# Substitutions in a minibinder against a tick thioredoxin domain-containing protein

The target was a thioredoxin domain-containing protein from Ixodidae, possibly a single domain of it.

Target sequence: MDLFRGKTLLKKDGTTMSADGALRNKRLICIYFAAQWCPPCRVFTPLLARAYRKAKDEGLPIEVVFVSSDRNVNDMTAYVKSDHEDWPSLPYGDALQAGLRARYKVAGIPTLVVVKADGALVSANGRPDVQTKGSRAFKDWLSCI

Starting minibinder: MILKEYSIGNFIFSLYQDENGYYYVKFVDKDTGEVFKARLIPDDDEESPYDQFDNIVEKLAKQ

Folding the sequences together gives this model.
Amino acid sequence: MDLFRGKTLLKKDGTTMSADGALRNKRLICIYFAAQWCPPCRVFTPLLARAYRKAKDEGLPIEVVFVSSDRNVNDMTAYVKSDHEDWPSLPYGDALQAGLRARYKVAGIPTLVVVKADGALVSANGRPDVQTKGSRAFKDWLSCI
Amino acid sequence: MILKEYSIGNFIFSLYQDENGYYYVKFVDKDTGEVFKARLIPDDDEESPYDQFDNIVEKLAKQ
């Protein structure tokens, strides 16, 4: 089952794309819960961005999907523009946000939930792995599926 | 060993290197006492741990 089936995702440049198109051929989906107002998020996002760029440059079949806890769409947009890599975002206010938080028991931010394409959990705590391994974290997760 | 440190508002950012030669950024929120620590991994892109640290501090300082 595809978690994002039928959804439209927002690209960093402000355009949209289907989740099917964005996630096609990806074996690993990393759901990133964060917000601009969260100081640890402001420290972690650049680290995730660097790891993500390296993984994508190596052709790893991974994707990150940002799920905002920002207080308004303008703050989310500014955050994505200033700090994020080219990963897609769930549009601000999409009802799937609450469903994802509940399904994966997301209690705080920053949280990186690592899943297979069908939504099966690989890691509920991806952030520490990125903090210690950088882009190696993606390779390690892929080796487990 | 602390190599660089900045205070920005209520936050302290430190770049340090441990006894094994690994580089870290440490973030401390003086209001809440929250501590965040992450390794800065050098790589083939030639971006140094100092550059990585400076980038993080710059993004937060532009709040």

All structures and binding effects were model predictions, and experiments might show otherwise.

## The fourth strand, the following loop and the helix

Given D43N, the model expected diminished binding, and the starting design remained the baseline. Binder D43, in the loop after the fourth strand, had formed salt bridges with target R50 and K54. With asparagine, which keeps the shape but drops the charge, the binder could not be placed reliably, suggesting that this basic patch favored an acidic partner.

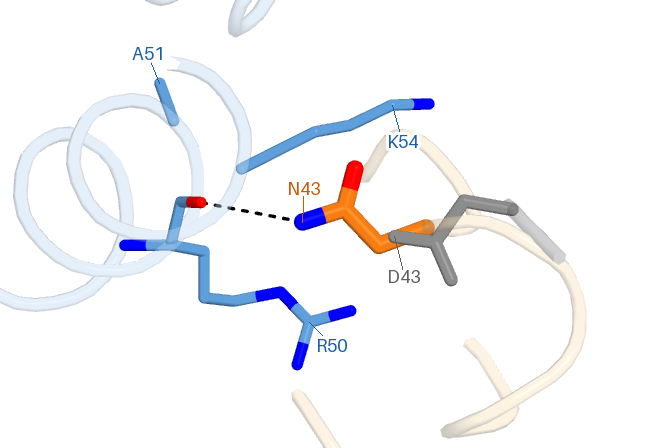
D43N beside target R50, A51 and K54, with the old side chain gray, the new one orange and target residues blue. In every panel, a dashed line is a polar contact in that particular model; the text follows the consensus of the predictions, so the two can differ.

The R39W candidate seemingly had higher predicted affinity and became the baseline. Binder position 39, on the fourth strand, kept its backbone hydrogen bond to the backbone of target Q131, while the tryptophan added contact with target T132. The broad ring may have covered this surface better than a flexible, charged arginine. Elsewhere, binder F36 reached target L47, and binder K59 and L60 changed partners.

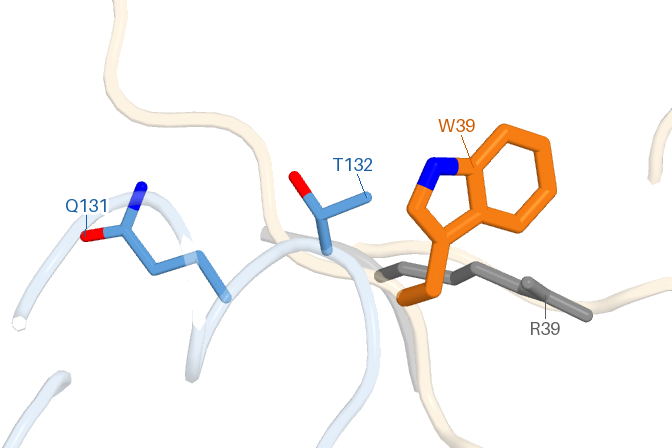
R39W with target Q131 and T132.

As for I41E, predicted binding improved, and the substitution was carried forward. In the binder loop, isoleucine had rested against target K133. Glutamate instead lay along target R50 and K54, forming a salt bridge with K54 and a hydrogen bond to the backbone of target S135. An acid probably suited these basic surroundings better. Salt bridges also appeared from binder E34 to target R127 and from binder D44 to target R50.

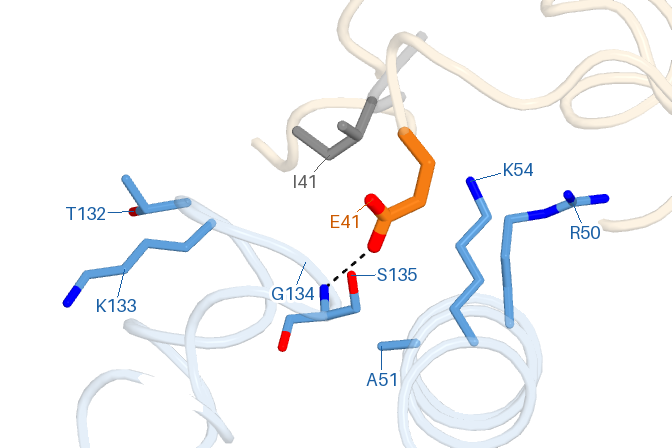
I41E with target R50, K54 and the T132 to S135 segment.

The outcome of combining K37T, Q52M and K62S was a predicted improvement, and all three entered the baseline. In the binder helix, M52 gave up glutamine's hydrogen bond to target R50 but lay against both R50 and the hydrophobic target L47. On the fourth strand, binder T37 lost a backbone hydrogen bond to target Q131, and binder position 62 stayed peripheral. Binder W39 gained contact with target K133 and G134, while the salt bridges of binder E41 and D44 disappeared. Better nonpolar packing was a plausible cause, but no substitution could be credited individually.

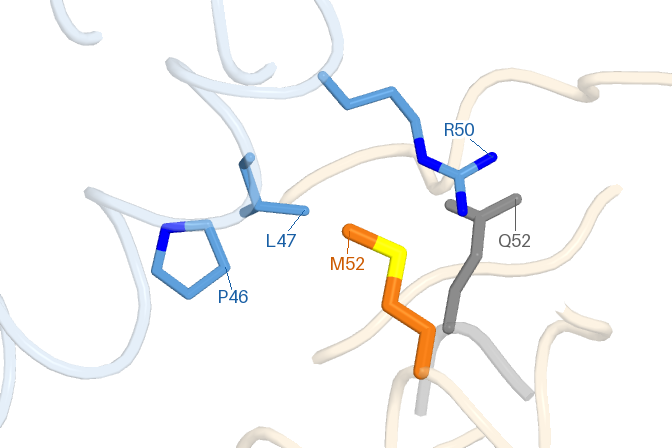
Q52M with target P46, L47 and R50.

A38E was flagged for a large drop in predicted affinity and was discarded. Binder A38, on the fourth strand, had fitted against target Q131, and the candidate yielded no dependable complex. A long, charged side chain probably could not be accommodated so close to hydrophobic target V43, F44 and L47.

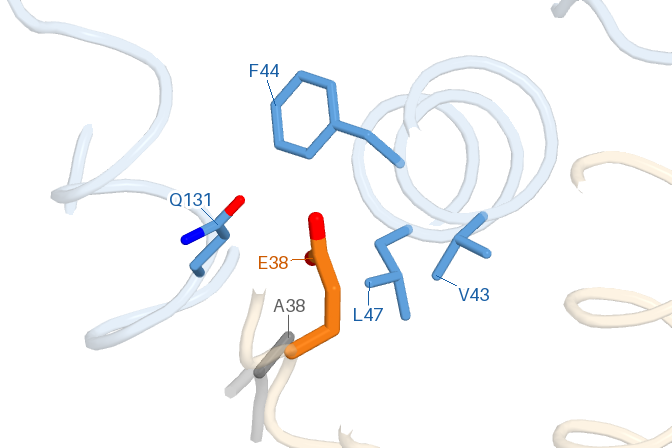
A38E laid onto the earlier design's pose, with target V43, F44, L47 and Q131.

## The helix and outlying positions

Predicted affinity for the D51E candidate stayed about the same, so the baseline stood. Neither acid at this binder helix position made lasting contact with the target. Neighboring binder M52 picked up target P46 without evident benefit.

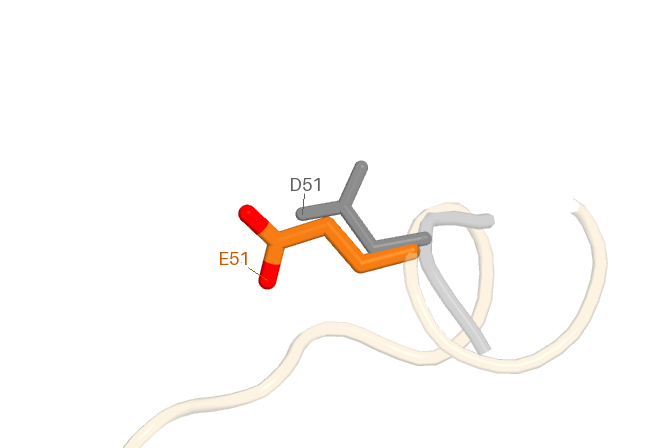
D51E, with no target residue close enough to be drawn.

Given V28T, D51E and I56L together, the model expected greatly diminished binding, and the set was rejected. Binder positions 28, on the third strand, and 51 lay away from the target. In the helix, binder I56 had touched target V43 and P46, whereas leucine reached only P46. Binder M52 also lost target L47, and binder K59 lost its backbone hydrogen bond to target R42. Since D51E alone had been neutral, suspicion fell on leucine's different branching, although V28T could have contributed.

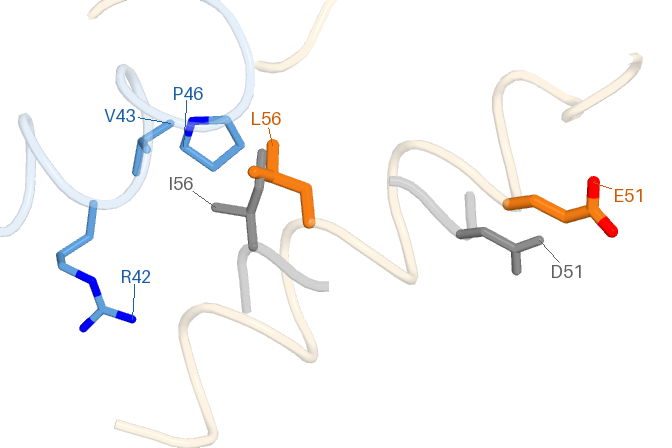
I56L and D51E with target R42, V43 and P46.

With N10D, V28T and D44E, predicted affinity seemed to match that of the baseline, which was retained. None of these binder residues, in loops at 10 and 44 and on the third strand at 28, engaged the target consistently before or after. The tolerance of V28T here strengthened the case against I56L, though that substitution was never tested alone.

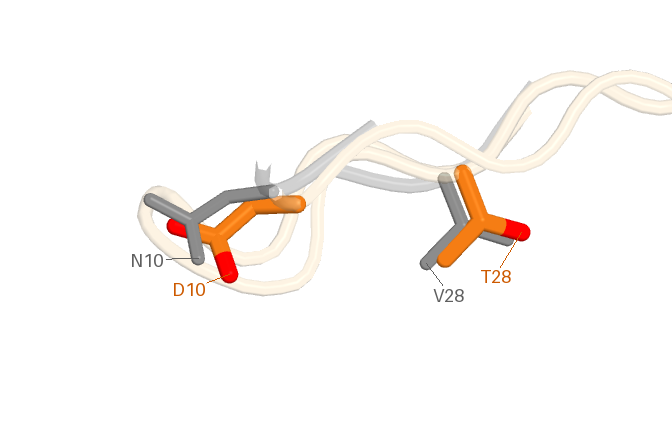
N10D and V28T, with no target residue near enough to be shown.

## The sheet face and its neighbors

In the case of F27Y, A38T and D43L, predicted binding suffered severely, and none was kept. Binder F27, on the third strand, had covered target P39, P40 and V43, while binder A38 had met target Q131 and binder D43 had paired with target K54. No credible binding arrangement emerged. A hydroxyl on a nonpolar patch, crowding at position 38 or the missing charge could each have been responsible.

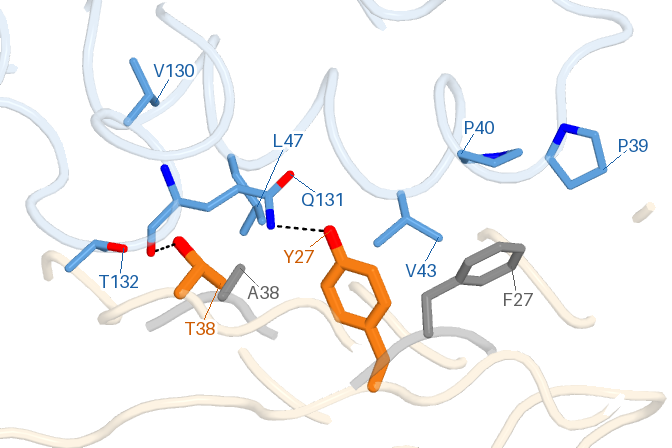
F27Y and A38T with target P39, P40, V43, L47 and Q131.

The outcome of F11Y, E41F and D43S was a large predicted loss, leaving the baseline in place. Binder F11, on the second strand, had rested on target P39. Binder E41 had hydrogen-bonded to target R50 and S135, and binder D43 had formed a salt bridge with target K54. The model could not settle on a complex. Removing both acids from the loop was a likely cause, but could not be separated from the effect of the tyrosine.

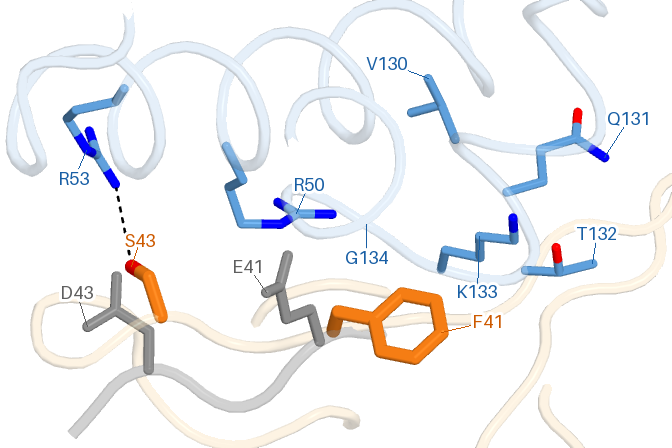
E41F and D43S with target R50, R53 and the V130 to G134 segment.

The candidate carrying W39R, I56L and S62K registered a steep fall in predicted affinity and was dropped. Its placement on the target was uncertain. It restored the starting residues at binder positions 39 and 62, removing the ring that had lain on target K133 and G134, and again altered the helix contact with target V43 and P46. The result agreed with the earlier evidence for W39 and I56 without isolating either.

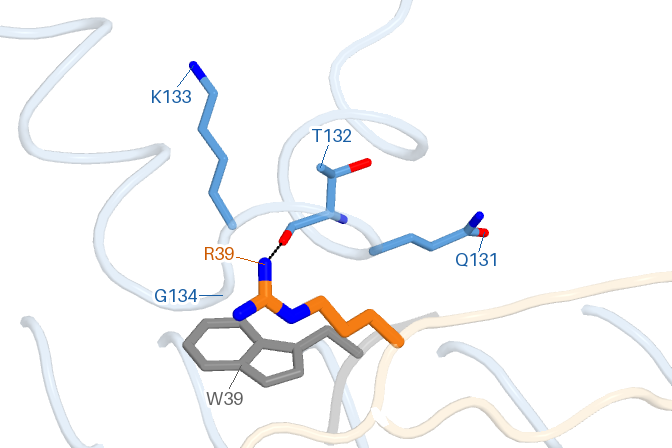
W39R with target Q131, T132, K133 and G134.

Predicted affinity for F27I went down sharply, and phenylalanine was retained. The binder's ring had spanned target P39, P40 and V43, and with isoleucine no trustworthy complex was obtained. Hydrophobicity alone was apparently insufficient, perhaps because a flat ring fits against prolines better than a smaller, branched side chain. If the tyrosine also contributed to the earlier loss, the site preferred that ring without a hydroxyl.

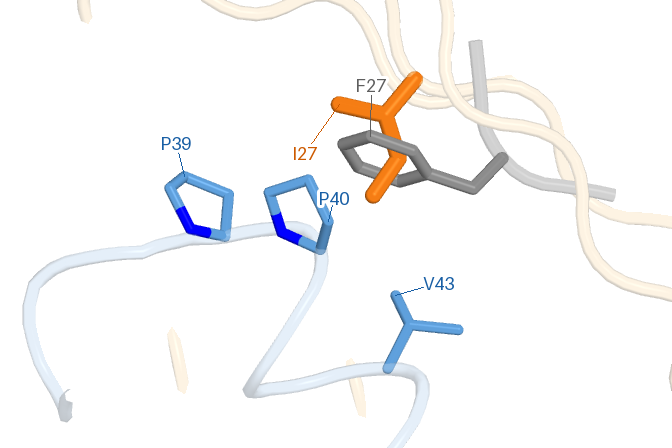
F27I with target P39, P40 and V43.

## The helix and the edges of the interface

Given E58K, the model expected essentially unaltered binding, and the baseline was kept. This binder helix position had no persistent target partner with either charge. Binder M52 gained target P46, and binder D43 lost its salt bridge to target K54, which suggested that the loop's acidity mattered more than that particular pairing.

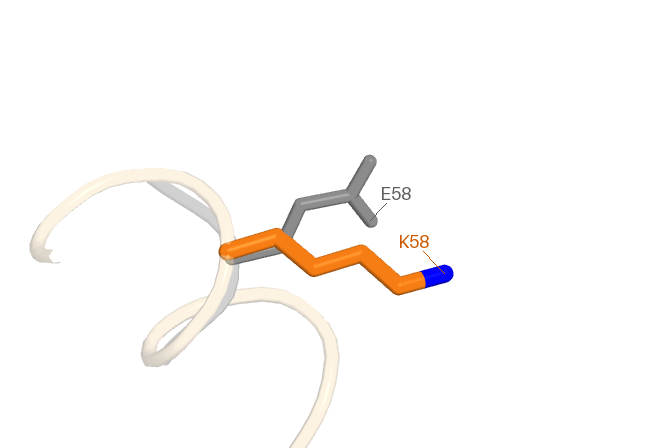
E58K, with no target residue within drawing range.

Combining E41D, M52F and L60V seemingly left predicted affinity far below the baseline's, and the candidate was set aside. Binder E41 had reached target S135, while in the helix binder M52 had contacted target L47 and R50, and binder L60 had contacted target P39 and V43. The candidate could not be positioned with confidence. Aspartate and valine may have been too short, or phenylalanine too rigid, but the effects were not separable.

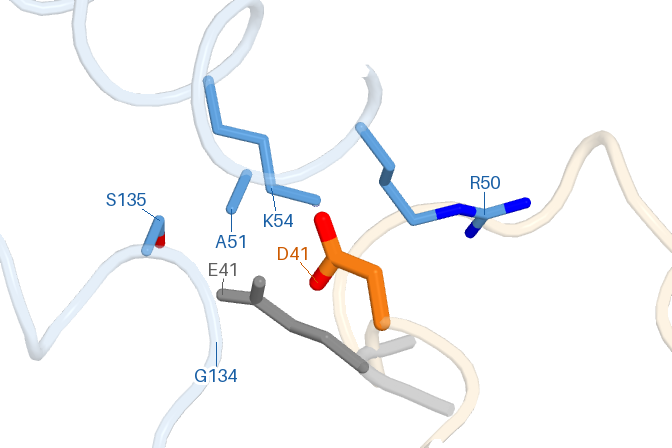
E41D laid onto the earlier design's pose, with target R50, K54, G134 and S135.

As for K59Q, predicted binding suffered, so lysine stayed. From the binder helix, K59 had formed a salt bridge with target D83, donated a hydrogen bond to the backbone of target S82, and lain against target R42 and P46. Glutamine kept only the backbone hydrogen bond to R42 and contact with D83. The site therefore appeared to favor a long, positively charged side chain.

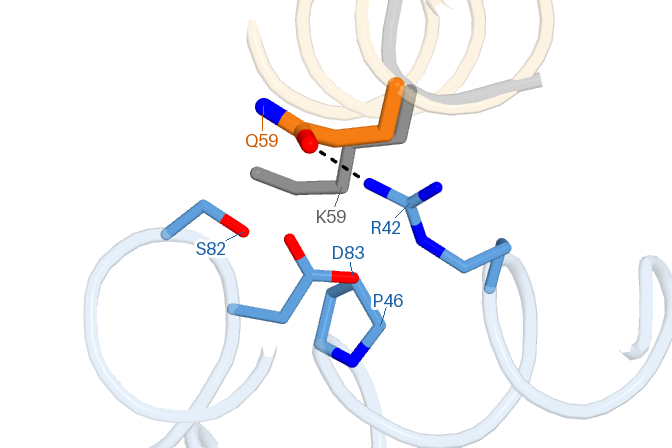
K59Q with target R42, P46, S82 and D83.

The outcome of F36Y, W39D and D43Q was a heavy loss in predicted binding, and the baseline was unchanged. On the fourth strand, binder F36 had nestled among target P40, V43, R127 and Q131, and binder W39 had covered target K133 and G134. The candidate made both positions more polar, neutralized binder D43 opposite target K54, and gave no reliable complex. Any of these changes might have accounted for the loss.

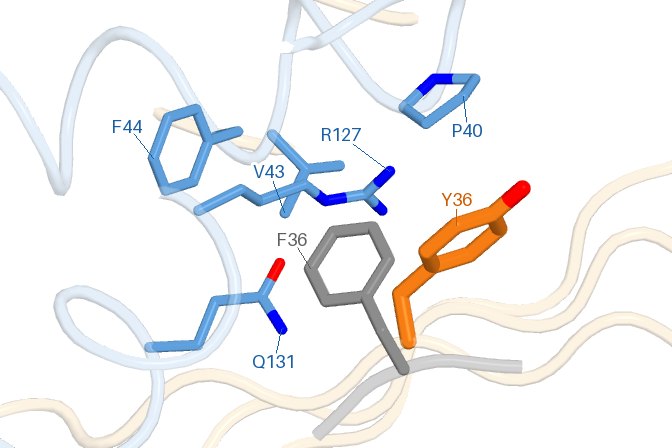
F36Y laid onto the earlier design's pose, with target P40, V43, F44, R127 and Q131.

E34Q registered as roughly flat in predicted affinity and was not adopted. Binder E34, on the fourth strand, had touched target P40 and formed a salt bridge with target R127, whereas glutamine only grazed P40. That bridge, at the edge of the interface, apparently contributed little.

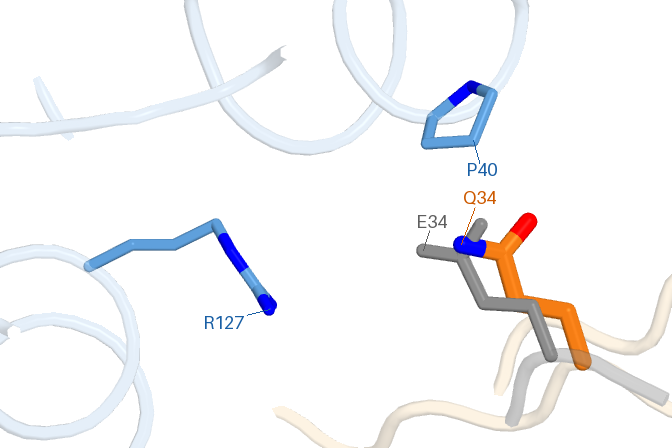
E34Q with target P40 and R127.

## The interface as a whole

The best design carried K37T, R39W, I41E, Q52M and K62S. Its predicted binding was far better than that of the starting design, and its interface was modelled with confidence.

Final minibinder: MILKEYSIGNFIFSLYQDENGYYYVKFVDKDTGEVFTAWLEPDDDEESPYDMFDNIVEKLASQ

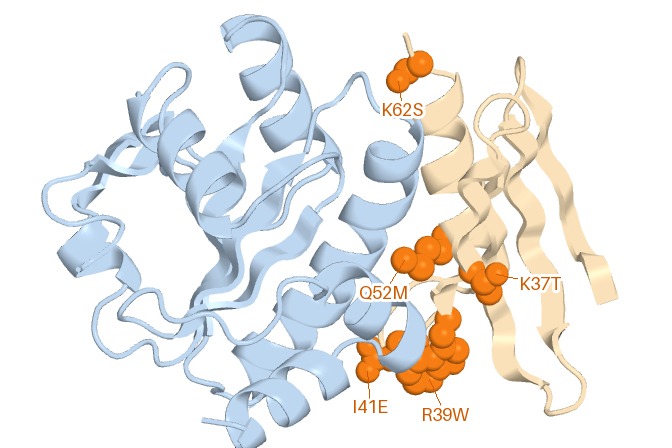
The whole final complex, with the target pale blue, the binder pale orange and side chains that differ from the start as orange spheres.

The predictions favored nonpolar cover over target P39, P40, V43, P46 and L47. Binder F11, F13, F27 and F36 supplied aromatic rings from the sheet, and M52, I56 and L60 supplied flexible or branched side chains from the helix. Evidence was most direct for F27, as the others were varied only in combination or, for F13, not at all. Along target Q131 to G134, the predictions favored a small residue at binder position 38 and tryptophan at 39, with its backbone bonded to Q131.

Around target R50, K54 and S135, the model preferred an acidic binder loop with glutamate at 41 and aspartate at 43, while target S82 and D83 were best met by lysine at binder position 59. Changes to avoid were a bulky acid at binder position 38, loss of the ring at 27, neutralization of 43 or 59 and, less certainly, leucine at 56. The substitutions tried at binder positions 10, 28, 34, 44, 51 and 58 appeared to make little predicted difference.